The starting design is a 94-residue minibinder with no reliably predicted position on its target, an HD domain-containing protein from Weissella confusa. All structures and binding outcomes here come from a prediction model, and none has been measured experimentally.

Target: MEQVTTHFFVRSYSEVINNENGLSPKSVKAQYISFQPPRIGVDTDEVIVRSDVFNKVDHDQVIASQSADELFTQLLVTPLADEIELDYQSHDNPHHLESIKEHIDMTIKAAPTDELRQVAMFHDLGKGITKSIDETTGIAHMIGHPSVGAMIALAFYGEPNNITETVLWHMEAHKGISAKVIKREKLDRSVMKLLQRFAVIDTESRVDGTA

Starting binder: MPYKVIAEDNEVIRKFFRQNRREFREFLEEKIEEFLEESGEPDEPDEVELLFEKVDDDGNAKLTITIRQGKDVRKIILEFKEGDRLEDIKKYII

Co-folded model of the target and the binder:
């Protein structure tokens, strides 16, 4: 029986925009929000992530971050700096009166375990670049931000793990993930536990102006 | 070669990096190369540390770059305000 190993290359949005003349920011954004990472047990047997995004960062200091301030400071020396600056924006959404960075900070501080804190660190990093305001309502949407956040996490860890999978699925977890989806996507028990616990943290870590 | 980063969040520092990131990377790489040539030409230093400090309430910031190889140490201090360009700021080499 033949084993398949997928080498998955990750570049930051900023790197692509700055190094690939002729591609519009809109076209690059569309590629990022539509991309799905390789899935172990569905697409491949093993994934190896190749990326230079985190070459200049101290991985232990990132993992030890206890706030968005600590996390974002570590990212200043990476190509993510321009993307992360976009997370200082407002959500422009009545369910989130806080900024994107403030929401991330609240989830980091509410996380009761190191594993959940690491999910919190990455889960919404893609909101700034995916933010799009509906001109008729004035309300923003961040379609595809779980995929962007998961790609950033994959670049950081170098391989899929419980954290990258939890980031990828965290928006779906709010509605409950059916047994059919669990089997189809091969979500293991440890990921499901993280998703369930993180969904509570994520929902409670906001300033909801509609309440 | 990872950098050790020590900082509080500071808008002046973030804007400096957004405006000057390519130039800063080139500057730092040049200073690391100069240091290594003077320190026996190893492939890379033992440590590069970036220490960000808010200097005062007037919006001044300071970045101390420390490059170390064995007992050899080089410190470079950059002092700047919001909007400053890398070529125009005060630089001190110790």
């Amino acid at each position: 029986m033949e084993q398949v190993t997928t080498h998955f290359f990750v570049r930051s949005y900023s790197e692509v925009i700055n190094n690939e003349n002729g591609l519009s920011p809109k076209s690059v954004k569309a590629q990022y929000i539509s991309f799905q990472p390789p899935r172990i047990g569905v697409d491949t047997d093993e994934v190896i992530v190749r990326s230079d995004v985190f070459n200049k960062v101290d991985h232990d200091q990132v993992i030890a971050s206890q706030s968005a301030d600590e996390l974002f400071t570590q990212l200043l020396v990476t190509p993510l700096a321009d993307e992360i600056e976009l997370d200082y924006q407002s959500h422009d959404n009545p369910h989130h009166l806080e900024s994107i960075k403030e929401h991330i900070d609240m989830t980091i501080k509410a996380a009761p375990t190191d594993e959940l804190r690491q999910v919190a660190m990455f889960h919404d990093l893609g909101k700034g670049i995916t933010k799009s305001i509906d001109e008729t309502t004035g309300i923003a949407h961040m379609i595809g931000h779980p995929s962007v956040g998961a790609m950033i996490a994959l670049a950081f860890y170098g391989e899929p793990n419980n954290i990258t999978e939890t980031v990828l699925w965290h928006m779906e977890a709010h509605k409950g993930i059916s047994a059919k989806v669990i089997k189809r996507e091969k979500l293991d028990r440890s990921v499901m536990k993280l998703l369930q616990r993180f969904a509570v943290i994520d929902t409670e870590s906001r300033v909801d102006g509609t309440a | 070669m990872p950098y050790k980063v020590i900082a509080e969040d500071n808008e002046v520092i973030r804007k400096f990096f957004r405006q000057n990131r390519r130039e800063f990377r080139e500057f730092l790489e040049e200073k690391i190369e100069e240091f290594l040539e003077e320190s026996g030409e190893p492939d890379e230093p033992d440590e590069v540390e970036l220490l960000f400090e808010k200097v005062d309430d007037d919006g001044n910031a300071k970045l101390t770059i420390t490059i170390r190889q064995g007992k050899d140490v080089r410190k470079i201090i950059l002092e700047f305000k919001e909007g400053d360009r890398l070529e125009d700021i005060k630089k001190y080499i110790i």

Substitutions are always in the binder, and each variant is built on and compared with the best design so far.

## Variant 1: D9N

What happens when loop residue D9, which has no assignable contacts yet, loses its charge through D9N?

Predicted binding is about the same, so the starting design stays. N9 forms a hydrogen bond to target Y88, but this brings no clear benefit.

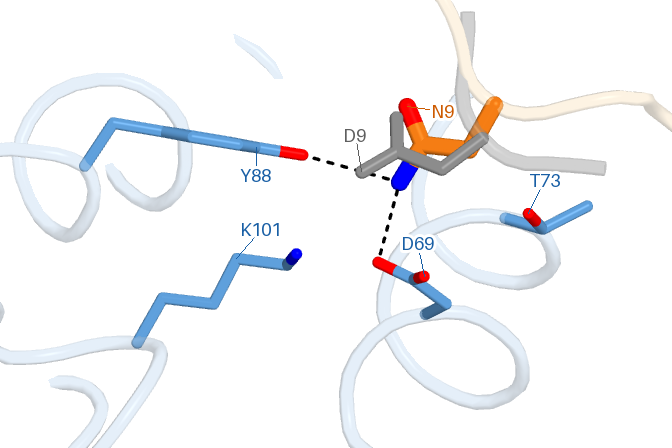
D9N near target D69, T73, Y88 and K101, with the old side chain gray, the new one orange and target residues blue. Only one of the repeated predictions is pictured each time, with dashes for its possible hydrogen bonds; the discussion ignores those that don't recur across predictions.

## Variant 2: M1E

The binder's first residue, M1, also has no known partner. How does the acidic replacement M1E fare?

It underperforms in silico and is dropped. The binder's placement remains uncertain, so no contact explains the result.

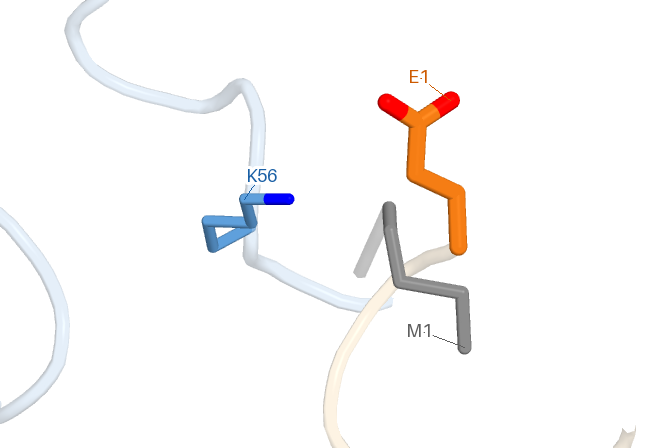
M1E beside target K56.

## Variant 3: R14A

R14 lies in the binder's first helix, again without defined contacts. What does shortening it with R14A do?

The variant is predicted to bind worse. Alanine generally suits a helix, but with no dependable pose before or after, the cause is unclear.

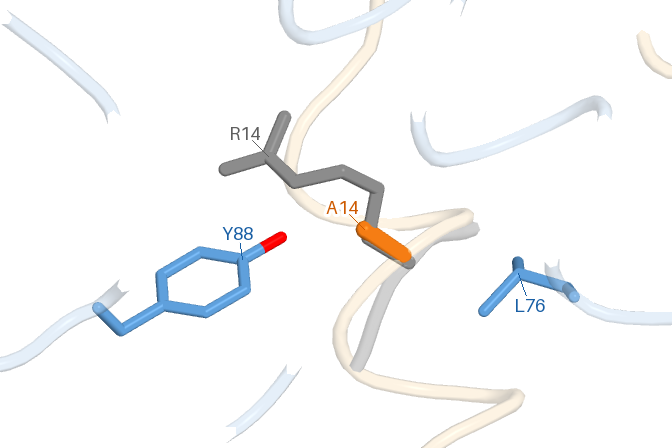
R14A near target L76 and Y88, with the old binder superimposed on the new pose.

## Variant 4: V5I/D9N/R21A

V5I enlarges a side chain in the first strand, D9N neutralizes the loop residue, and R21A trims one in the first helix. None of the old residues has an established contact. What is their combined effect?

The modelled interface improves, making this the best design so far. I5 rests against target Q74 and V77, A21 grazes target A81, and N9 has no consistent partner. A larger nonpolar group at position 5 and less bulk at 21 may help the binder settle, though neither is tested alone.

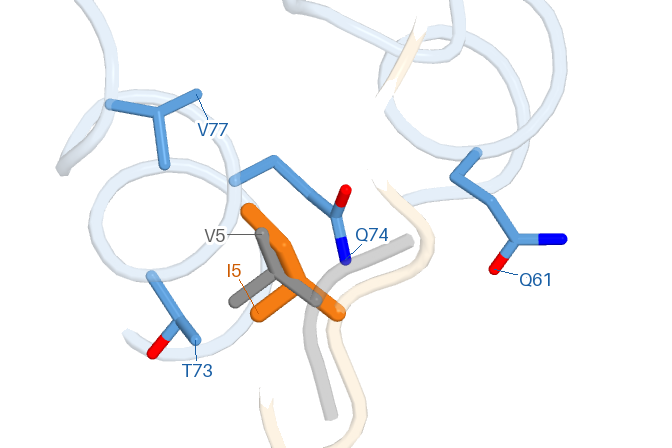
V5I with target Q61, T73, Q74 and V77.

## Variant 5: R18M/R22H

In the first helix, R18 lies against target E85, while R22 brushes target N18 and D82. What follows from R18M/R22H?

Predicted binding is weaker, and the model can no longer place the binder with confidence. Removing two positive charges near acidic target residues could be responsible, but their effects cannot be separated here.

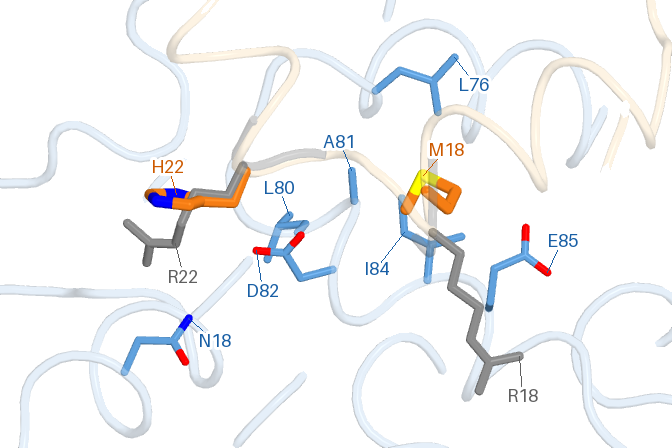
R18M/R22H overlaid on the earlier pose, near target N18, A81, D82 and E85.

## Variant 6: P2E/I13R/R25E

Loop residue P2 contacts target D58, and helix residue I13 has no regular partner. R25, in the same helix, lies along target V77 and T78, hydrogen-bonds to the T78 backbone and forms a salt bridge with target D82. How does P2E/I13R/R25E compare?

The modelled interface deteriorates sharply, leaving no reliable pose. R25E is a plausible cause, since it turns attraction to D82 into repulsion. However, P2E also puts an acid near an acid, and I13R may disturb the binder's fold.

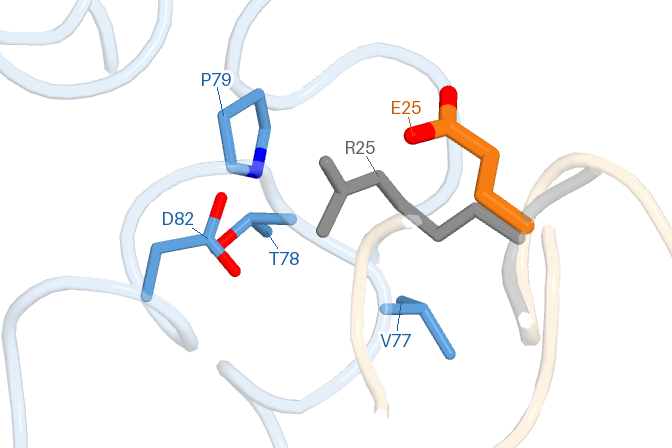
R25E overlaid on the earlier pose, with target V77, T78, P79 and D82.

## Variant 7: R18M

What does R18M do alone, replacing the arginine beside target E85 with a flexible, nonpolar side chain?

It is expected to reduce affinity. M18 now meets target Y88, as does binder R14, and binder P2 gains contact with target V57. In this setting, those additions apparently do not make up for losing the arginine next to E85.

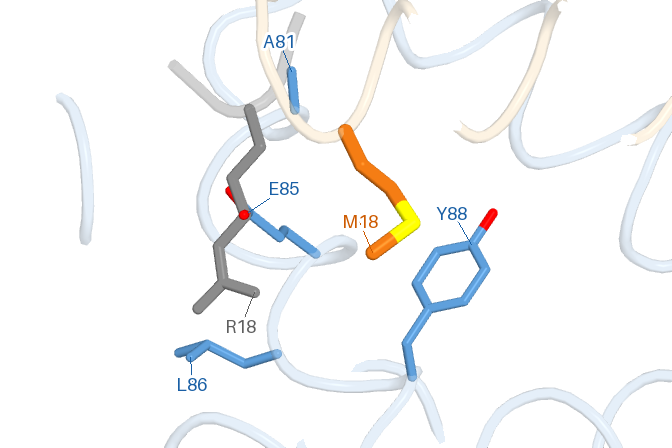
R18M among target A81, E85, L86 and Y88.

## Variant 8: R18M/D88E

R18M again replaces the arginine at target E85, while D88E lengthens a binder loop residue with no lasting target contact. How does the pair perform?

It underperforms in silico. M18 touches target E85 and Y88, and binder E88 finds no steady partner. Binder P2 and N9 gain contacts with target V57 and D69, respectively. The contacts do not explain the decline, although it matches that of R18M alone.

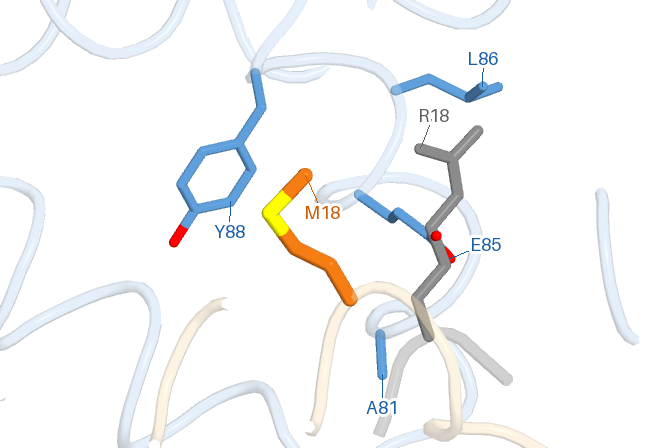
R18M in this variant, with target A81, E85, L86 and Y88.

## Variant 9: V12A/R14P

Near the start of the first helix, V12 makes no persistent target contact. R14 forms a salt bridge with target D69 but also sits near the like charge of target K101. What comes of V12A/R14P?

The variant is predicted to bind better and becomes the best design so far. Neither new residue holds a steady target contact, but binder R22 gains a backbone hydrogen bond with target D82.

Proline is often tolerated at a helix's start, and alanine favors helices more than valine does, so the pair may adjust how this helix sits. Relief of repulsion from K101 is at most a partial explanation, because R14A underperformed in the starting design.

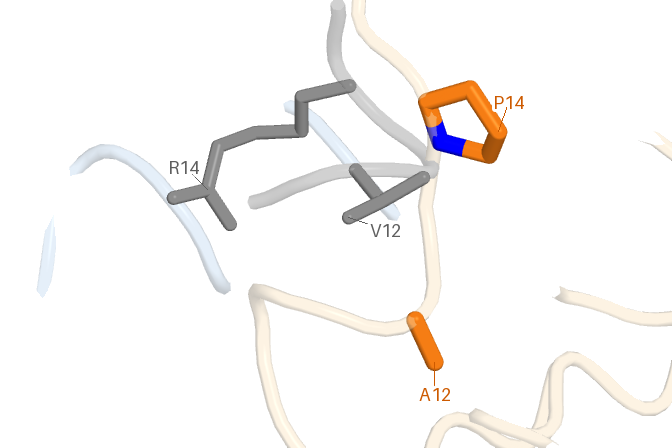
V12A/R14P, with the old binder superimposed on the new pose and no target residue close enough to draw.

## Variant 10: Y3R/A21Y

Loop residue Y3 lies against target K56 and V77, and its backbone hydrogen-bonds to that of K56. Helix residue A21 sits against target A81. What is the effect of Y3R/A21Y?

Predicted binding is much weaker, and the pose becomes uncertain. Arginine would bring a positive charge toward K56, and tyrosine may be too large for the space beside A81. Either could contribute.

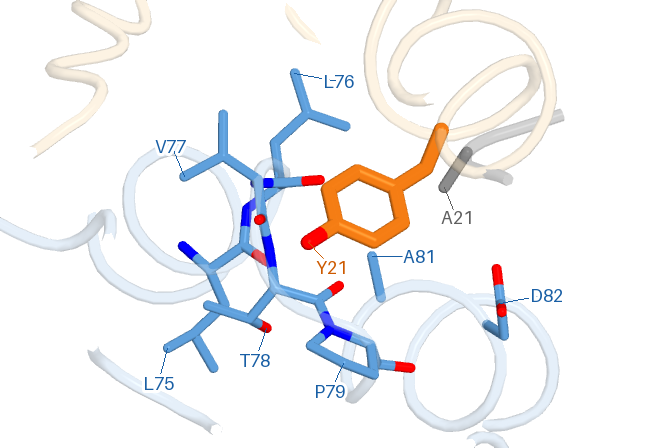
A21Y overlaid on the earlier pose, near target L76, V77, T78, A81 and D82.

## Variant 11: Q19A

Helix residue Q19 touches target E85 and shares a backbone hydrogen bond with it. Does Q19A make a difference?

Expected affinity is essentially unchanged, and Q19 is kept. A19 has no stable target contact, suggesting that the glutamine's interaction contributes little.

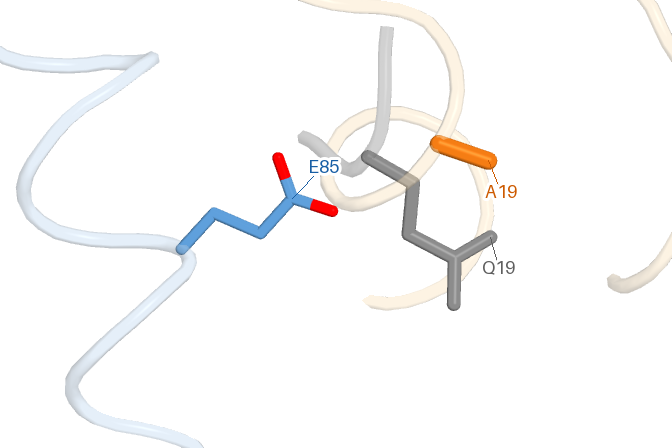
Q19A beside target E85.

## Variant 12: M1F/R18L/F52L

M1 only skims target N55 and K56. R18 now hydrogen-bonds to target Y88 and lies near the like charge of target K101, while F52, in the second strand, presses against target L76. How does M1F/R18L/F52L fare?

It is predicted to bind far worse, with no dependable placement. Shrinking F52 may weaken the hydrophobic contact with L76, and branched leucine may fit position 18 poorly. No single substitution can be blamed.

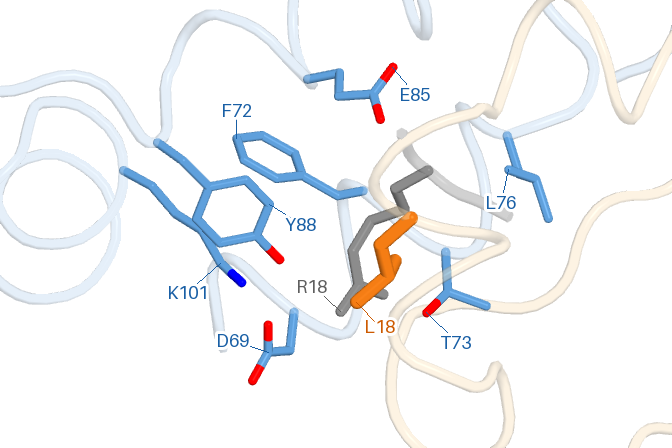
R18L overlaid on the earlier pose, with target F72, L76, E85, Y88 and K101.

## Variant 13: Y3R

What happens when Y3R alone replaces the ring that lies against target K56 and V77?

The modelled interface deteriorates greatly and loses its defined pose. Arginine could still make the backbone hydrogen bond, so the likely problems are the missing aromatic surface and repulsion from K56. Since Y3R suffices for a large loss, the earlier pair says little about A21Y.

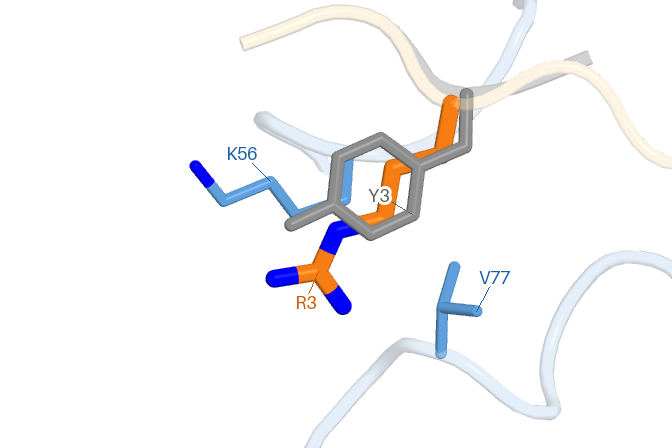
Y3R overlaid on the earlier pose, beside target K56 and V77.

## Variant 14: F24E

F24, in the first helix, rests on target L76. What does F24E do at this contact?

It is expected to reduce affinity greatly, and the binder's position becomes unresolved. A carboxylate is costly to bury against leucine, and losing the ring may also loosen the binder's own core.

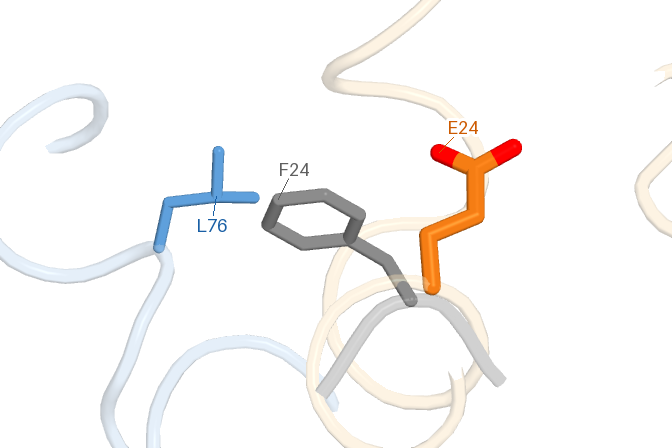
F24E overlaid on the earlier pose, next to target L76.

## Variant 15: P2I

P2 now makes only glancing contact with the target loop from N55 to D58. How does P2I compare?

The variant is predicted to bind worse, even though I2 settles against target V57 and D58 and binder K15 gains contact with target Y88. These contacts do not account for the loss. Proline's rigidity may help position neighboring Y3.

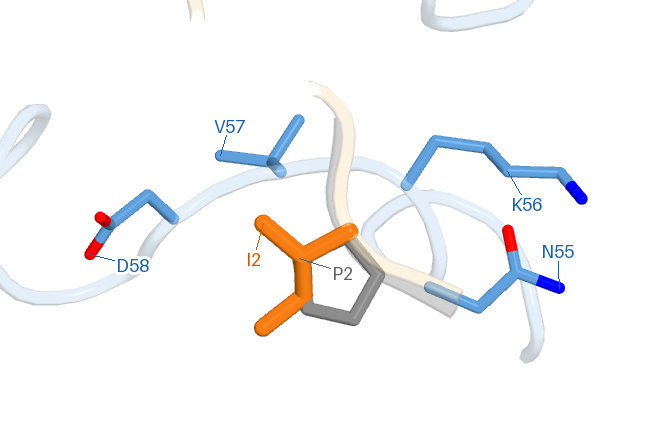
P2I along target N55, K56, V57 and D58.

## Variant 16: R18M

With V12A/R14P in place, R18 hydrogen-bonds to target Y88 and sits near the positive charge of target K101. What does R18M do in this setting?

It outperforms in silico by a wide margin and becomes the best design so far. M18 nestles among target F72, L76, A81, E85 and Y88. Binder K15 gains contact with target Y88, while binder N10 loses contact with target D69.

Methionine appears to fill a largely hydrophobic pocket while removing the repulsion from K101. The same substitution weakened predicted binding before V12A/R14P, so that pair probably shifts the helix enough for the side chain to reach in.

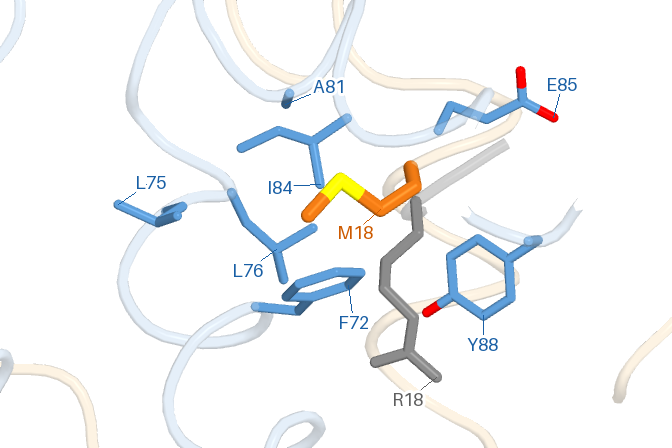
R18M among target F72, L75, L76, A81, I84, E85 and Y88.

## Variant 17: I93V

I93, in the binder's fifth strand, has no sustained contact with the target. Does the smaller side chain of I93V matter?

Predicted binding stays about level, and I93 is retained. V93 likewise makes no steady contact, as expected for a conservative substitution away from the interface.

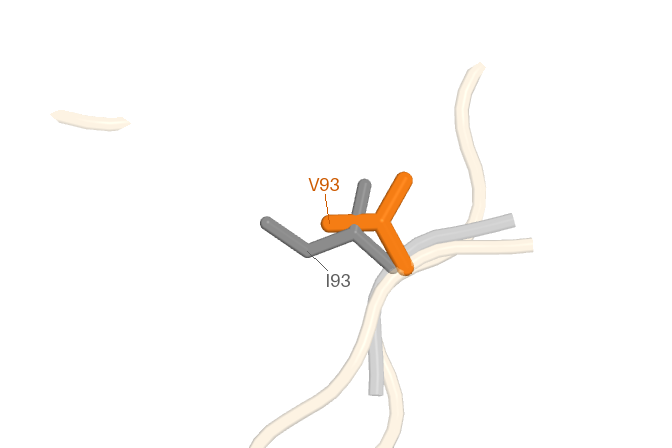
I93V, with no target residue near enough to draw.

## What the predictions favor

The best design overall is variant 16, carrying V5I/D9N/V12A/R14P/R18M/R21A. It has a confidently modelled interface and is predicted to bind far better than the starting design.

Final binder: MPYKIIAENNEAIPKFFMQNAREFREFLEEKIEEFLEESGEPDEPDEVELLFEKVDDDGNAKLTITIRQGKDVRKIILEFKEGDRLEDIKKYII

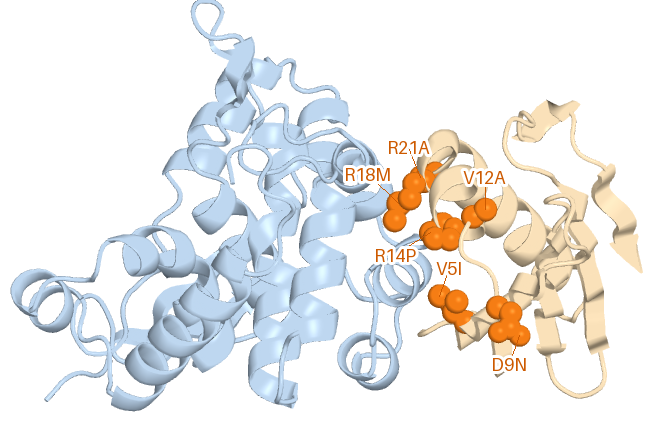
The final complex, with the target pale blue, the binder pale orange and side chains that differ from the start shown as orange spheres.

The predictions favor a binder that covers the target's hydrophobic patch around F72 and L76. Flexible, nonpolar M18 fills the pocket there, but helps only with A12 and P14 present. In the final model, P14 meets target D69 and F72, and the binder's aromatic F17 and F52 both contact target L76. Position 24 also favors phenylalanine over an acid, although F24 is not among the final direct contacts.

Alongside this patch, the models favor aromatic Y3 against target K56 and V77, supported by proline at binder position 2. Nonpolar I5 against target Q74 and V77 and small A21 against target A81 are also part of the best design, though their individual contributions are untested.

Polar binder residues line the rim. R25 pairs with target D82 and the T78 backbone, R22 hydrogen-bonds to target N18 and D82, and K15 engages target Y88. Both arginines seem worth keeping, although they were only replaced alongside other substitutions. Binder positions 19 and 93 tolerate the smaller residues tried.

The predictions argue against arginine at binder position 3, an acid at 24 and, less certainly, an acid facing target D82. They also caution against judging a substitution by added contacts alone, or assuming it will behave the same way once its neighbors change.